Antibody Fv designs against a Basidiomycota dynein light chain

The target was a dynein light chain from Basidiomycota, possibly one domain of the full protein. Its site comprised the helical residues around an acidic patch, a polar helix running into a short loop, and a neighbouring strand. All structures and binding changes described here were predicted by computation, and none was observed in an experiment.

Target sequence: MSSEALNSPPATSALSSESSSNVRSLKPVIKNVDMSEDMQSETIEIAYDALEKFSVEKDMAGHVKRTMDQKFGPTWHAVVGQRYGSYVTHETKHFIYFYLGQMAFLLWRA

Starting Fv: VH: QVQLKESGPGLVAPSQSLSITCTVSGFTRKFYQVNWVRQPPGKGLEWLGMIWYNGNTAYNSALKSRLSISKDNSKSQVFLKMNSLHTDDTARYYCARSYSGIMDYWGQGTTLTVSS VL: DIQMTQSPASLSASVGETVTITCRASGNIDDYLAWYQQKQGKSPQLLVYYADKLADGVPSRFSGSGSGTQYSLKINSLQPEDFGSYYCQHSYDLPWTFGGGTKLEIK

This is the structural model for those sequences.
């Protein structure tokens, strides 16, 4: 028995090879960032989960925002989509803008 | 091996204040929360509040005016303080680590009795 | 605040039976739900997270299901070690809350 129930990623059926599992092969492209490297890694993982679970950008943004609040504390904001301009004020070390494929993720805490 | 251990006064008079310490060890991850949960004798679990890695807190809405959670990272300790104790505050008090909202490690708990 | 209504409050069953415990949230919690087991005199232990994912080391006779506001924990072929109390808990919005618990007793 593993001694740590949550030290590994949540168990998912990796055997759904015909599903959207290809999302994990997308390489992140970070366009702008003010965030520690370990927080970036956790954040990008949350974005992968959102792409796997949802097909609508609004639902992806909701999932990402809520999971970031749970993990790092409120209040995070998320915009998910393919093309937009933005201008935001953010807490120092709590901002990232990156792509997974064609999907842009803009996340900040304020 | 993640461990949490609670220590507290055991017995306290009504109207006084409670202070319980949770000593944590074996944590290798940075972005965790420590939660306080209590259980009155023969009753269910009640979430009291939590503290994030960065010191931010959240509290049970009904108890928030009486609660304070703080930490000392240098000592690996998290503190629960509760003011204006009442006999209904008699319970076993647990601290529990959570990671993304999931409480995966629990202390053994410590019993508080509020009695005149 | 999202409230968790858990039923039944108590349940008697024999070894080998299958039981289902339910948990209803007062608002959508999007599978941000965990189940905990508490044996008499012990601390709670995580059984299920994200509604249907088993924690490491949990026997496959346990399964979680549900979505939205309605969730269930099913225990197939009860074993003597399964008797105790069970709690659901959501982590969707603050504050986090537990269900009222289900005490599973041997018949």
């Amino acid at each position: 028995m593993s001694s740590e129930a949550l030290n590994s990623p949540p168990a998912t059926s990796a055997l759904s090879s015909e599903s959207s599992s290809n999302v994990r092969s997308l390489k992140p492209v970070i366009k702008n960032v003010d965030m520690s490297e370990d927080m970036q890694s956790e954040t990008i993982e949350i974005a992968y989960d959102a792409l796997e679970k949802f097909s609508v950008e609004k639902d992806m943004a909701g999932h990402v925002k809520r999971t970031m609040d749970q993990k790092f504390g409120p209040t995070w904001h998320a915009v998910v989509g393919q093309r937009y301009g933005s201008y935001v004020t953010h807490e120092t070390k709590h901002f990232i803008y990156f792509y997974l494929g064609q999907m842009a993720f803009l996340l900040w805490r304020a | 091996q993640v461990q949490l251990k609670e220590s507290g006064p055991g017995l306290v008079a009504p109207s006084q204040s409670l202070s319980i310490t949770c000593t944590v060890s074996g944590f290798t991850r940075k972005f965790y929360q420590v939660n306080w949960v209590r259980q009155p004798p023969g009753k269910g679990l009640e979430w009291l509040g939590m503290i994030w890695y960065n010191g931010n807190t959240a509290y049970n809405s009904a108890l928030k005016s009486r609660l304070s959670i703080s930490k000392d990272n240098s000592k690996s300790q998290v503190f629960l303080k509760m003011n204006s104790l009442h006999t209904d505050d008699t319970a076993r008090y647990y601290c529990a680590r959570s990671y993304s909202g999931i409480m995966d490690y629990w202390g053994q708990g410590t019993t508080l009795t509020v009695s005149s | 605040d999202i409230q968790m209504t858990q039923s039944p409050a108590s349940l008697s069953a024999s070894v080998g039976e299958t039981v289902t415990i339910t948990c209803r949230a007062s608002g959508n919690i999007d599978d941000y739900l965990a189940w905990y087991q508490q044996k008499q005199g012990k601390s709670p232990q995580l059984l299920v997270y994200y509604a249907d994912k088993l924690a490491d080391g949990v026997p496959s006779r346990f399964s979680g299901s549900g979505s939205g506001t309605q969730y269930s924990l099913k225990i197939n072929s009860l074993q003597p070690e399964d008797f105790g109390s069970y709690y659901c808990q959501h982590s969707y919005d603050l504050p986090w809350t537990f269900g009222g618990g289900t005490k599973l007793e041997i018949k």

H: and L: mark the antibody's heavy and light chains, each numbered sequentially, and residues without a prefix belong to the target. At the start, the heavy chain covered Asp38, Met39, Glu42 and the stretch from Gln70 to Pro74, while the light chain met His63, Arg66, Thr67 and Gln70. Each mutant was built on the current lead and compared with it.

The first mutant combined H:Asn56 to Gln in CDR-H2 with L:Lys53 to Arg in CDR-L2. The asparagine had no stable contact, and the lysine grazed Thr12. The pair was predicted to improve affinity and became the current lead. In a shifted pose, H:Gln56 hydrogen-bonded to Arg109 and the Pro74 backbone, and L:Arg53 lay just within reach of Asp49. Glutamine's extra length plausibly helped, though neither change was tested alone.

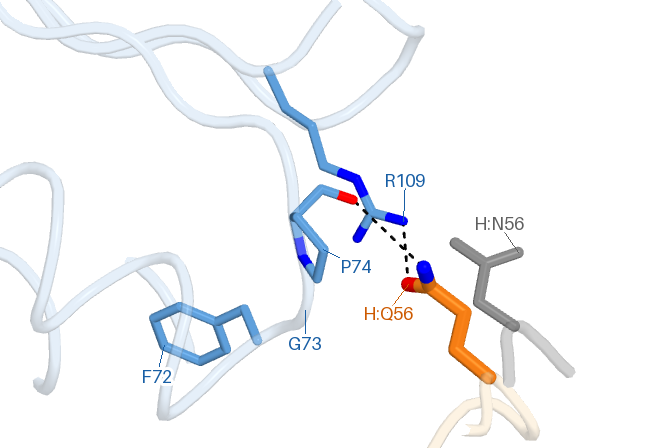
H:Asn56 to Gln near Pro74 and Arg109, with the old side chain gray, the new one orange and target residues blue. The close-ups each come from a single predicted structure, whose polar contacts are dashed; some don't hold up in repeat predictions, and the text doesn't count them.

H:Tyr53 to Lys in CDR-H2 came with L:Tyr49 to Phe in the framework. The former tyrosine rested against Phe72, and the latter had no lasting contact. Weaker binding was computed, and the pair was dropped. The pose moved, and neither new residue engaged the target. A charged lysine may have been a poor neighbour for Phe72.

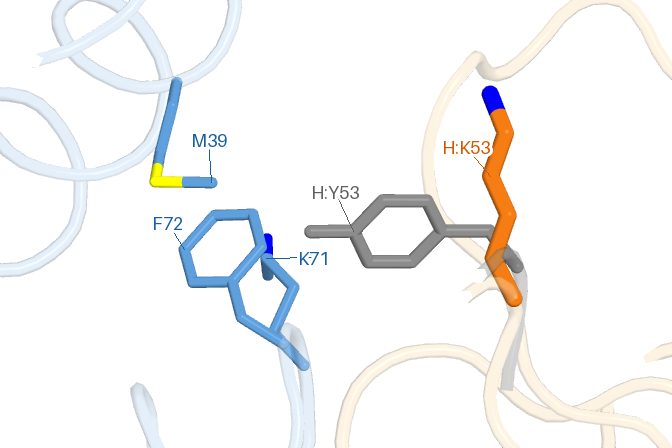
H:Tyr53 to Lys beside Met39, Lys71 and Phe72.

H:Phe31 to Leu in CDR-H1 was paired with H:Ser100 to Thr in CDR-H3. The phenylalanine lay against Asp38, Met39, Glu42 and Phe72, while the serine brushed Thr67, Gln70 and Lys71. Predicted affinity was greatly reduced, and the lead stayed. The complex could not be modelled reliably, leaving no contacts to interpret.

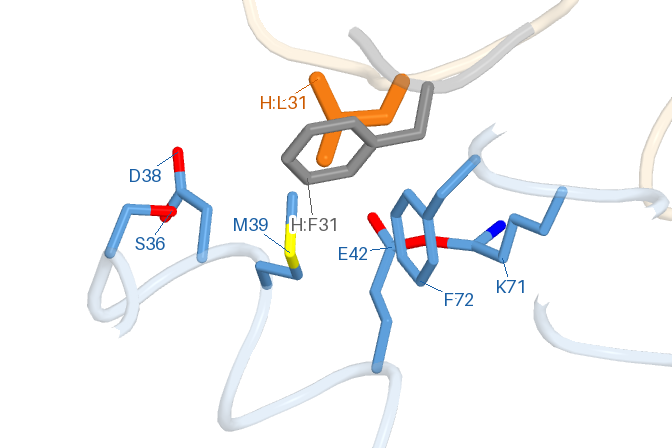
H:Phe31 to Leu among Asp38, Met39, Glu42 and Phe72.

H:Trp52 to Met in CDR-H2 accompanied H:Tyr105 to Leu in CDR-H3. The tryptophan hydrogen-bonded to the Gln70 backbone and covered Phe72, Gly73 and Pro74, whereas the tyrosine had no regular partner. Under these changes, modelled affinity went down, and both were discarded. Methionine packed against Lys71, Phe72 and Gly73 but could not donate the hydrogen bond, and H:Leu105 stayed uninvolved. H:Gln56 lost both its bonds and H:Gln33 its bond to the Lys71 backbone. New salt bridges from H:Arg29 to Glu42 and L:Arg53 to Asp49 apparently did not compensate.

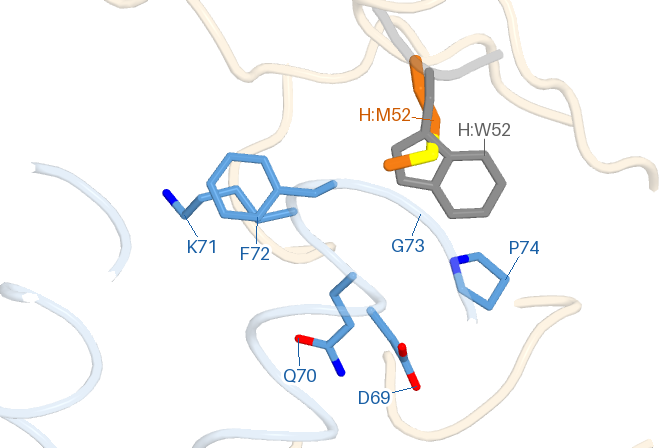
H:Trp52 to Met along the stretch from Asp69 to Pro74.

H:Trp52 to Met was then combined with H:Gly101 to Arg, at a CDR-H3 position that skimmed Gln70. This pair was predicted to weaken affinity and was set aside. Arginine bonded to Thr67 and leaned on Gln70, but the pose shifted, methionine made only glancing contacts, and H:Gln56 again lost its bonds. The two mutants suggested that the broad indole steadied CDR-H2, although neither isolated it.

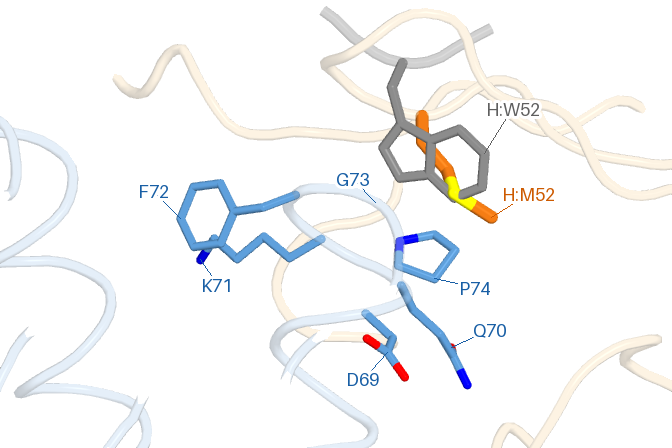
H:Trp52 to Met near Gln70, Gly73 and Pro74.

L:Tyr32 to Phe removed a hydroxyl from CDR-L1. The tyrosine hydrogen-bonded to His63 and Thr67 and packed against Arg66 and Gln70. Tighter binding was computed, making this the current lead. Phenylalanine kept the packing without the hydrogen bonds, and H:Arg29 formed a salt bridge with Glu42. The hydroxyl's bonds may not have repaid the cost of stripping water from it.

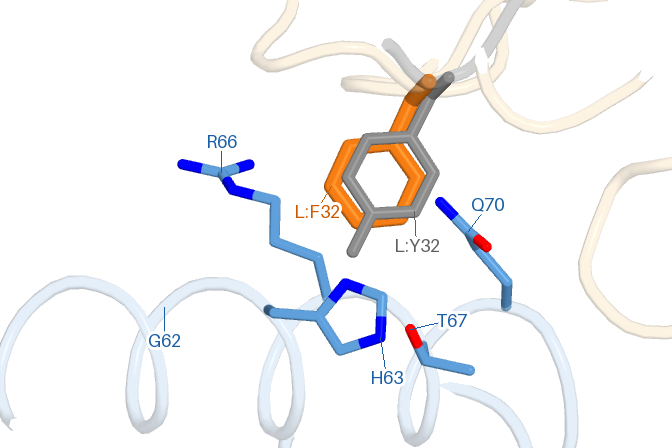
L:Tyr32 to Phe facing His63, Arg66, Thr67 and Gln70.

H:Phe31 to Leu was next joined by L:Tyr50 to Leu in CDR-L2. The phenylalanine spanned its patch from Asp38 to Phe72, and the tyrosine lay against Lys53 and His63, hydrogen-bonding to the latter. Expected affinity was sharply reduced, so the pair was rejected. No trustworthy pose emerged, and the loss could not be divided between the two rings.

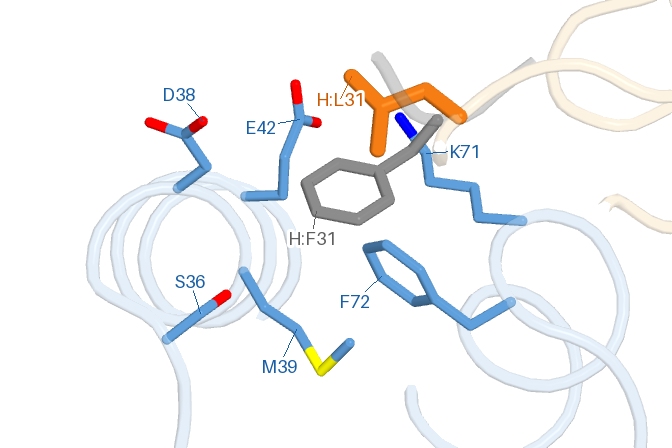
H:Phe31 to Leu near Met39, Glu42, Lys71 and Phe72.

H:Ile102 to Ala in CDR-H3 and L:Trp96 to Tyr in CDR-L3 replaced two residues without persistent target contacts. Under these changes, predicted affinity went up, and the mutant became the current lead. L:Tyr96 just reached Gln70, the alanine remained out of contact, and L:Asp93 lost its salt bridge to Arg66. These contacts did not explain the gain.

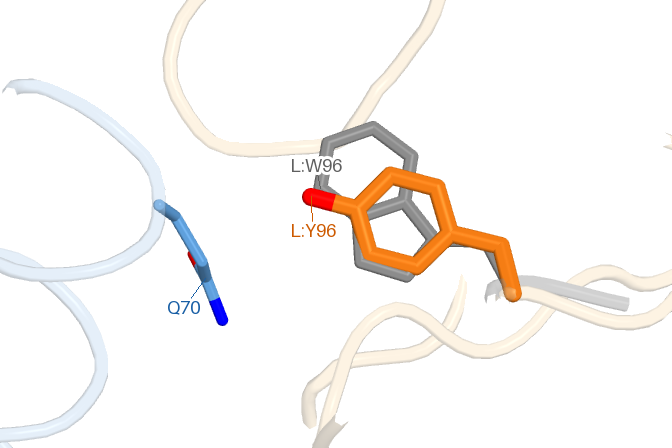
L:Trp96 to Tyr beside Gln70.

L:Phe32 to His came with L:Arg53 to Asn. The phenylalanine packed against Arg66 and Gln70, and the arginine by now formed a salt bridge with Asp49. The model indicated weakened affinity, and neither change was kept. The pose shifted, histidine only brushed Gln70, asparagine had no stable partner, and L:Tyr50 lost its bond to His63. Reduced packing, the missing charge or both could have been responsible.

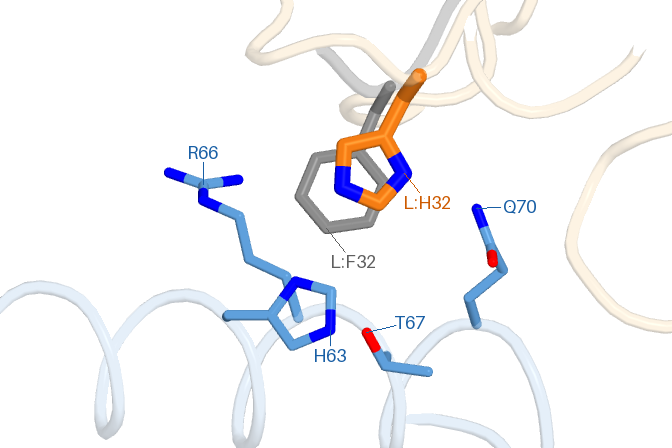
L:Phe32 to His near His63, Arg66, Thr67 and Gln70.

L:Asp93 to Pro altered a CDR-L3 residue in marginal contact with Arg66. Computed binding was essentially unaltered, and the lead was retained. Proline made no stable contact and L:Tyr92 lost its bonds to Arg66, but L:Asp30 gained a salt bridge to that arginine and L:Ser91 a bond to Gln70. Arg66 seemed able to trade partners.

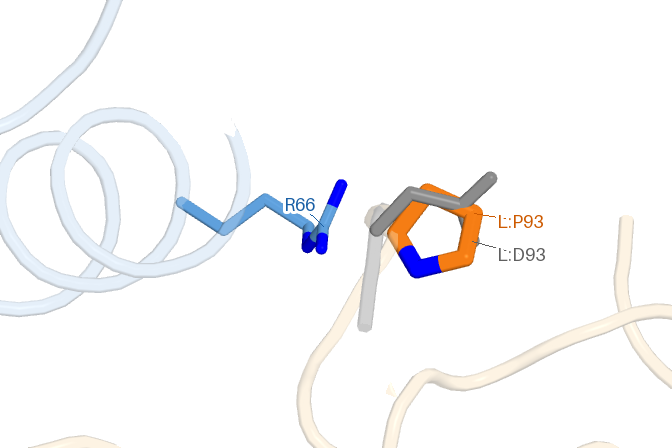
L:Asp93 to Pro beside Arg66.

H:Phe31 to Leu was also made alone, at the contact with Asp38, Met39, Glu42 and Phe72. Predicted affinity afterwards was much reduced, and the change was discarded. Leucine kept three of those partners but missed Glu42. H:Lys30 lost its salt bridge to Asp38, and H:Gln33 its bond to the Gln70 backbone. Hydrophobicity alone thus seemed insufficient, with the flat ring probably positioning its neighbours too. This change could have accounted for both earlier losses involving it.

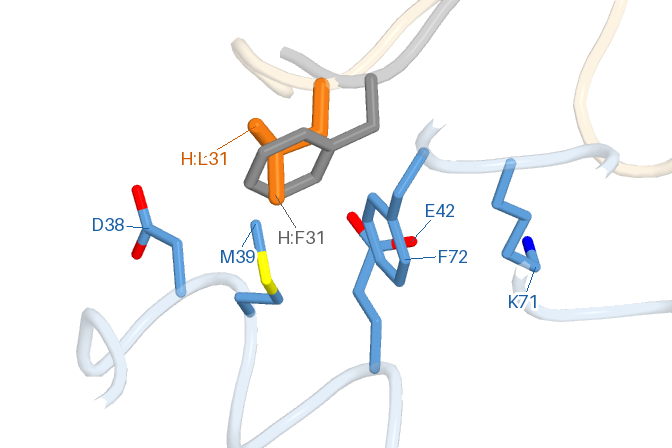
H:Phe31 to Leu against Asp38, Met39, Glu42, Lys71 and Phe72.

L:Ser91 to Pro changed a CDR-L3 residue whose backbone hydrogen-bonded to Gln70. Modelled affinity held roughly steady, and the lead stayed. The bond survived, presumably because it used the carbonyl, which proline retains.

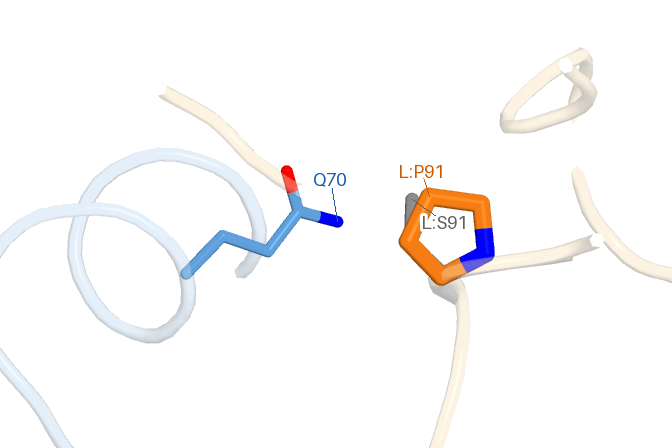
L:Ser91 to Pro beside Gln70.

H:Tyr53 to Phe took the hydroxyl off the ring resting on Phe72. This was predicted to leave affinity about as it was, and was not adopted. Phenylalanine had no consistent contact, and H:Lys30 stopped packing against Asp38. The hydroxyl and the Phe72 contact both looked dispensable, so the earlier lysine mutant may have suffered from its charge or its companion change.

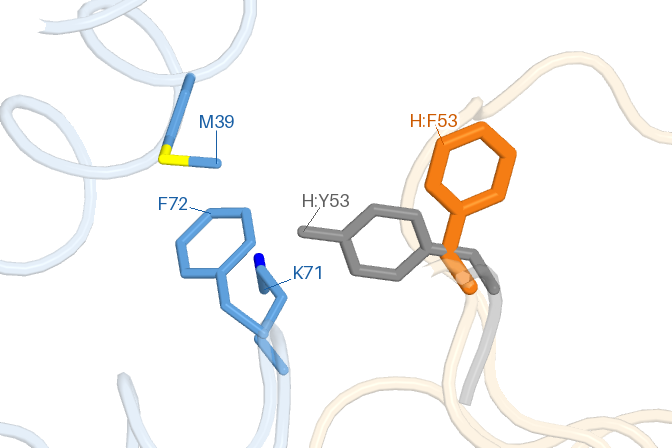
H:Tyr53 to Phe near Met39, Lys71 and Phe72.

H:Gln33 to Leu replaced a CDR-H1 amide that hydrogen-bonded to the backbone of Gln70 and Lys71. Far weaker binding was computed, and the change was rejected. Leucine packed against Lys71 but could form neither bond, probably leaving backbone carbonyls at the helix end unsatisfied. H:Phe31 and H:Tyr99 also lost their hold on Glu42, and L:Arg53 its bridge to Asp49.

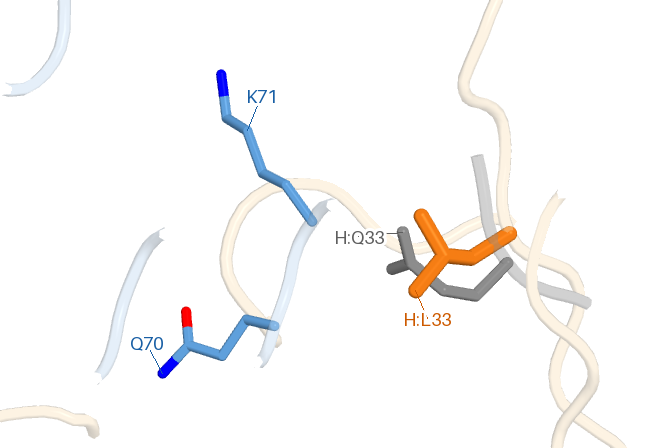
H:Gln33 to Leu facing Gln70 and Lys71.

L:Asp31 to Lys and L:Phe32 to Leu changed adjacent CDR-L1 residues. The aspartate formed a salt bridge with the target's Lys53, and the ring packed against Arg66 and Gln70. Expected affinity was reduced, and both were dropped. The new lysine found no partner, leucine only skimmed the ring's former neighbours, and L:Tyr50 lost its His63 bond. Charge repulsion and poorer packing were both plausible causes.

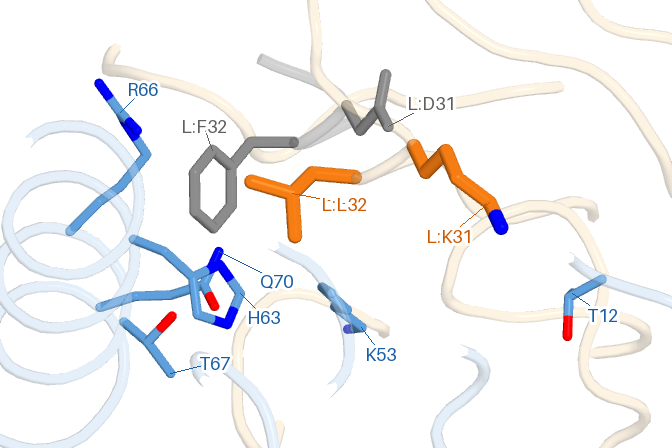
L:Asp31 to Lys and L:Phe32 to Leu near Lys53, His63, Arg66 and Gln70.

H:Ser100 to Pro was combined with the reversion L:Tyr96 to Trp. The serine lightly touched Thr67, Gln70 and Lys71, and the tyrosine grazed Gln70. Under this pair, predicted affinity went down, and the lead stayed. Proline packed against Lys71, tryptophan lost touch with Gln70, and L:Asp93 regained its bridge to Arg66. Contacts were mostly gained, so they offered little explanation.

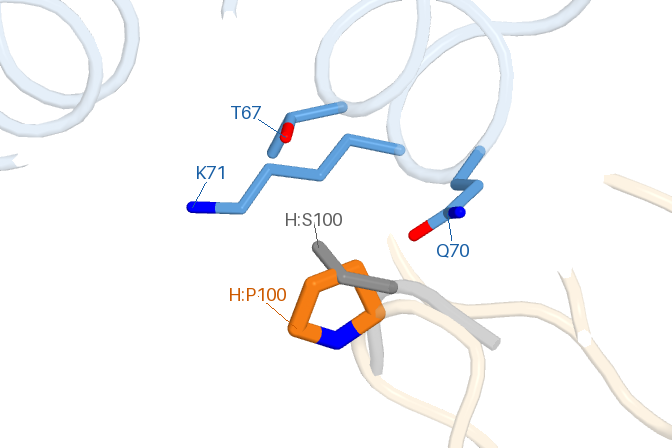
H:Ser100 to Pro beside Thr67, Gln70 and Lys71.

H:Ser100 to Leu put a larger, nonpolar residue at the same light contact with Thr67, Gln70 and Lys71. It was predicted to weaken affinity and was not kept. Leucine touched those residues just as faintly, while the H:Tyr99 bond to Glu42 and the L:Arg53 bridge to Asp49 disappeared. The added bulk may have displaced neighbours without improving packing.

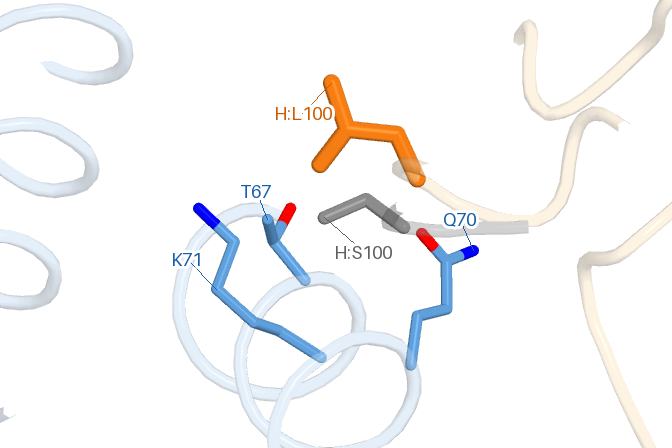
H:Ser100 to Leu beside Thr67, Gln70 and Lys71.

The best design carried H:Asn56 to Gln, H:Ile102 to Ala, L:Tyr32 to Phe, L:Lys53 to Arg and L:Trp96 to Tyr. Its predicted binding was far better than that of the starting Fv, with moderate confidence in the modelled interface.

Final Fv: VH: QVQLKESGPGLVAPSQSLSITCTVSGFTRKFYQVNWVRQPPGKGLEWLGMIWYNGQTAYNSALKSRLSISKDNSKSQVFLKMNSLHTDDTARYYCARSYSGAMDYWGQGTTLTVSS VL: DIQMTQSPASLSASVGETVTITCRASGNIDDFLAWYQQKQGKSPQLLVYYADRLADGVPSRFSGSGSGTQYSLKINSLQPEDFGSYYCQHSYDLPYTFGGGTKLEIK

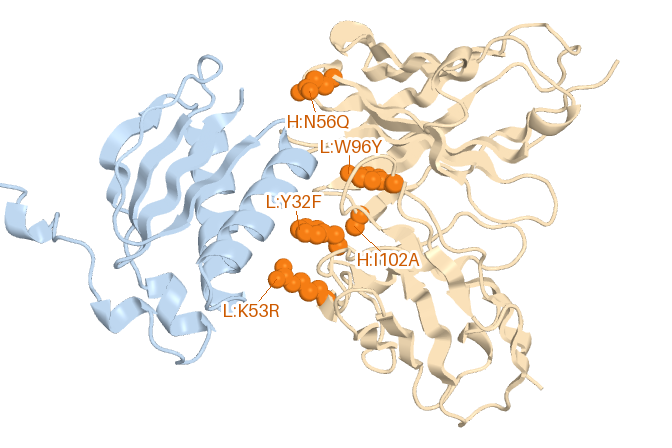
The final complex, with the target pale blue, the binder pale orange and side chains that differ from the start as orange spheres.

The predictions most clearly favored phenylalanine at H:31, against Asp38, Met39, Glu42 and Phe72, and glutamine at H:33, bonding to the Gln70 and Lys71 backbone. Leucine was very costly at either. They also favored phenylalanine over tyrosine at L:32, against Arg66 and Gln70, and small, polar serine over leucine at H:100.

On the weaker evidence of paired changes, they favored tryptophan at H:52 over the Gly73 and Pro74 loop, glutamine at H:56 reaching Pro74 and Arg109, and H:Ala102 together with L:Tyr96. Complementary charges lined the rim, with H:Lys30 facing Asp38, L:Asp31 facing Lys53 and L:Arg53 facing Asp49. H:Tyr99, L:Tyr50 and L:Tyr92 bonded to Glu42, His63 and Arg66 respectively, but were never varied alone. Proline was tolerated at L:91 and L:93, as was phenylalanine at H:53. Overall, the predictions argued against swapping interface rings for aliphatic side chains, removing or reversing the light chain's charges opposite Asp49 and Lys53, and placing a nonpolar group where the target's backbone needed a hydrogen-bond donor.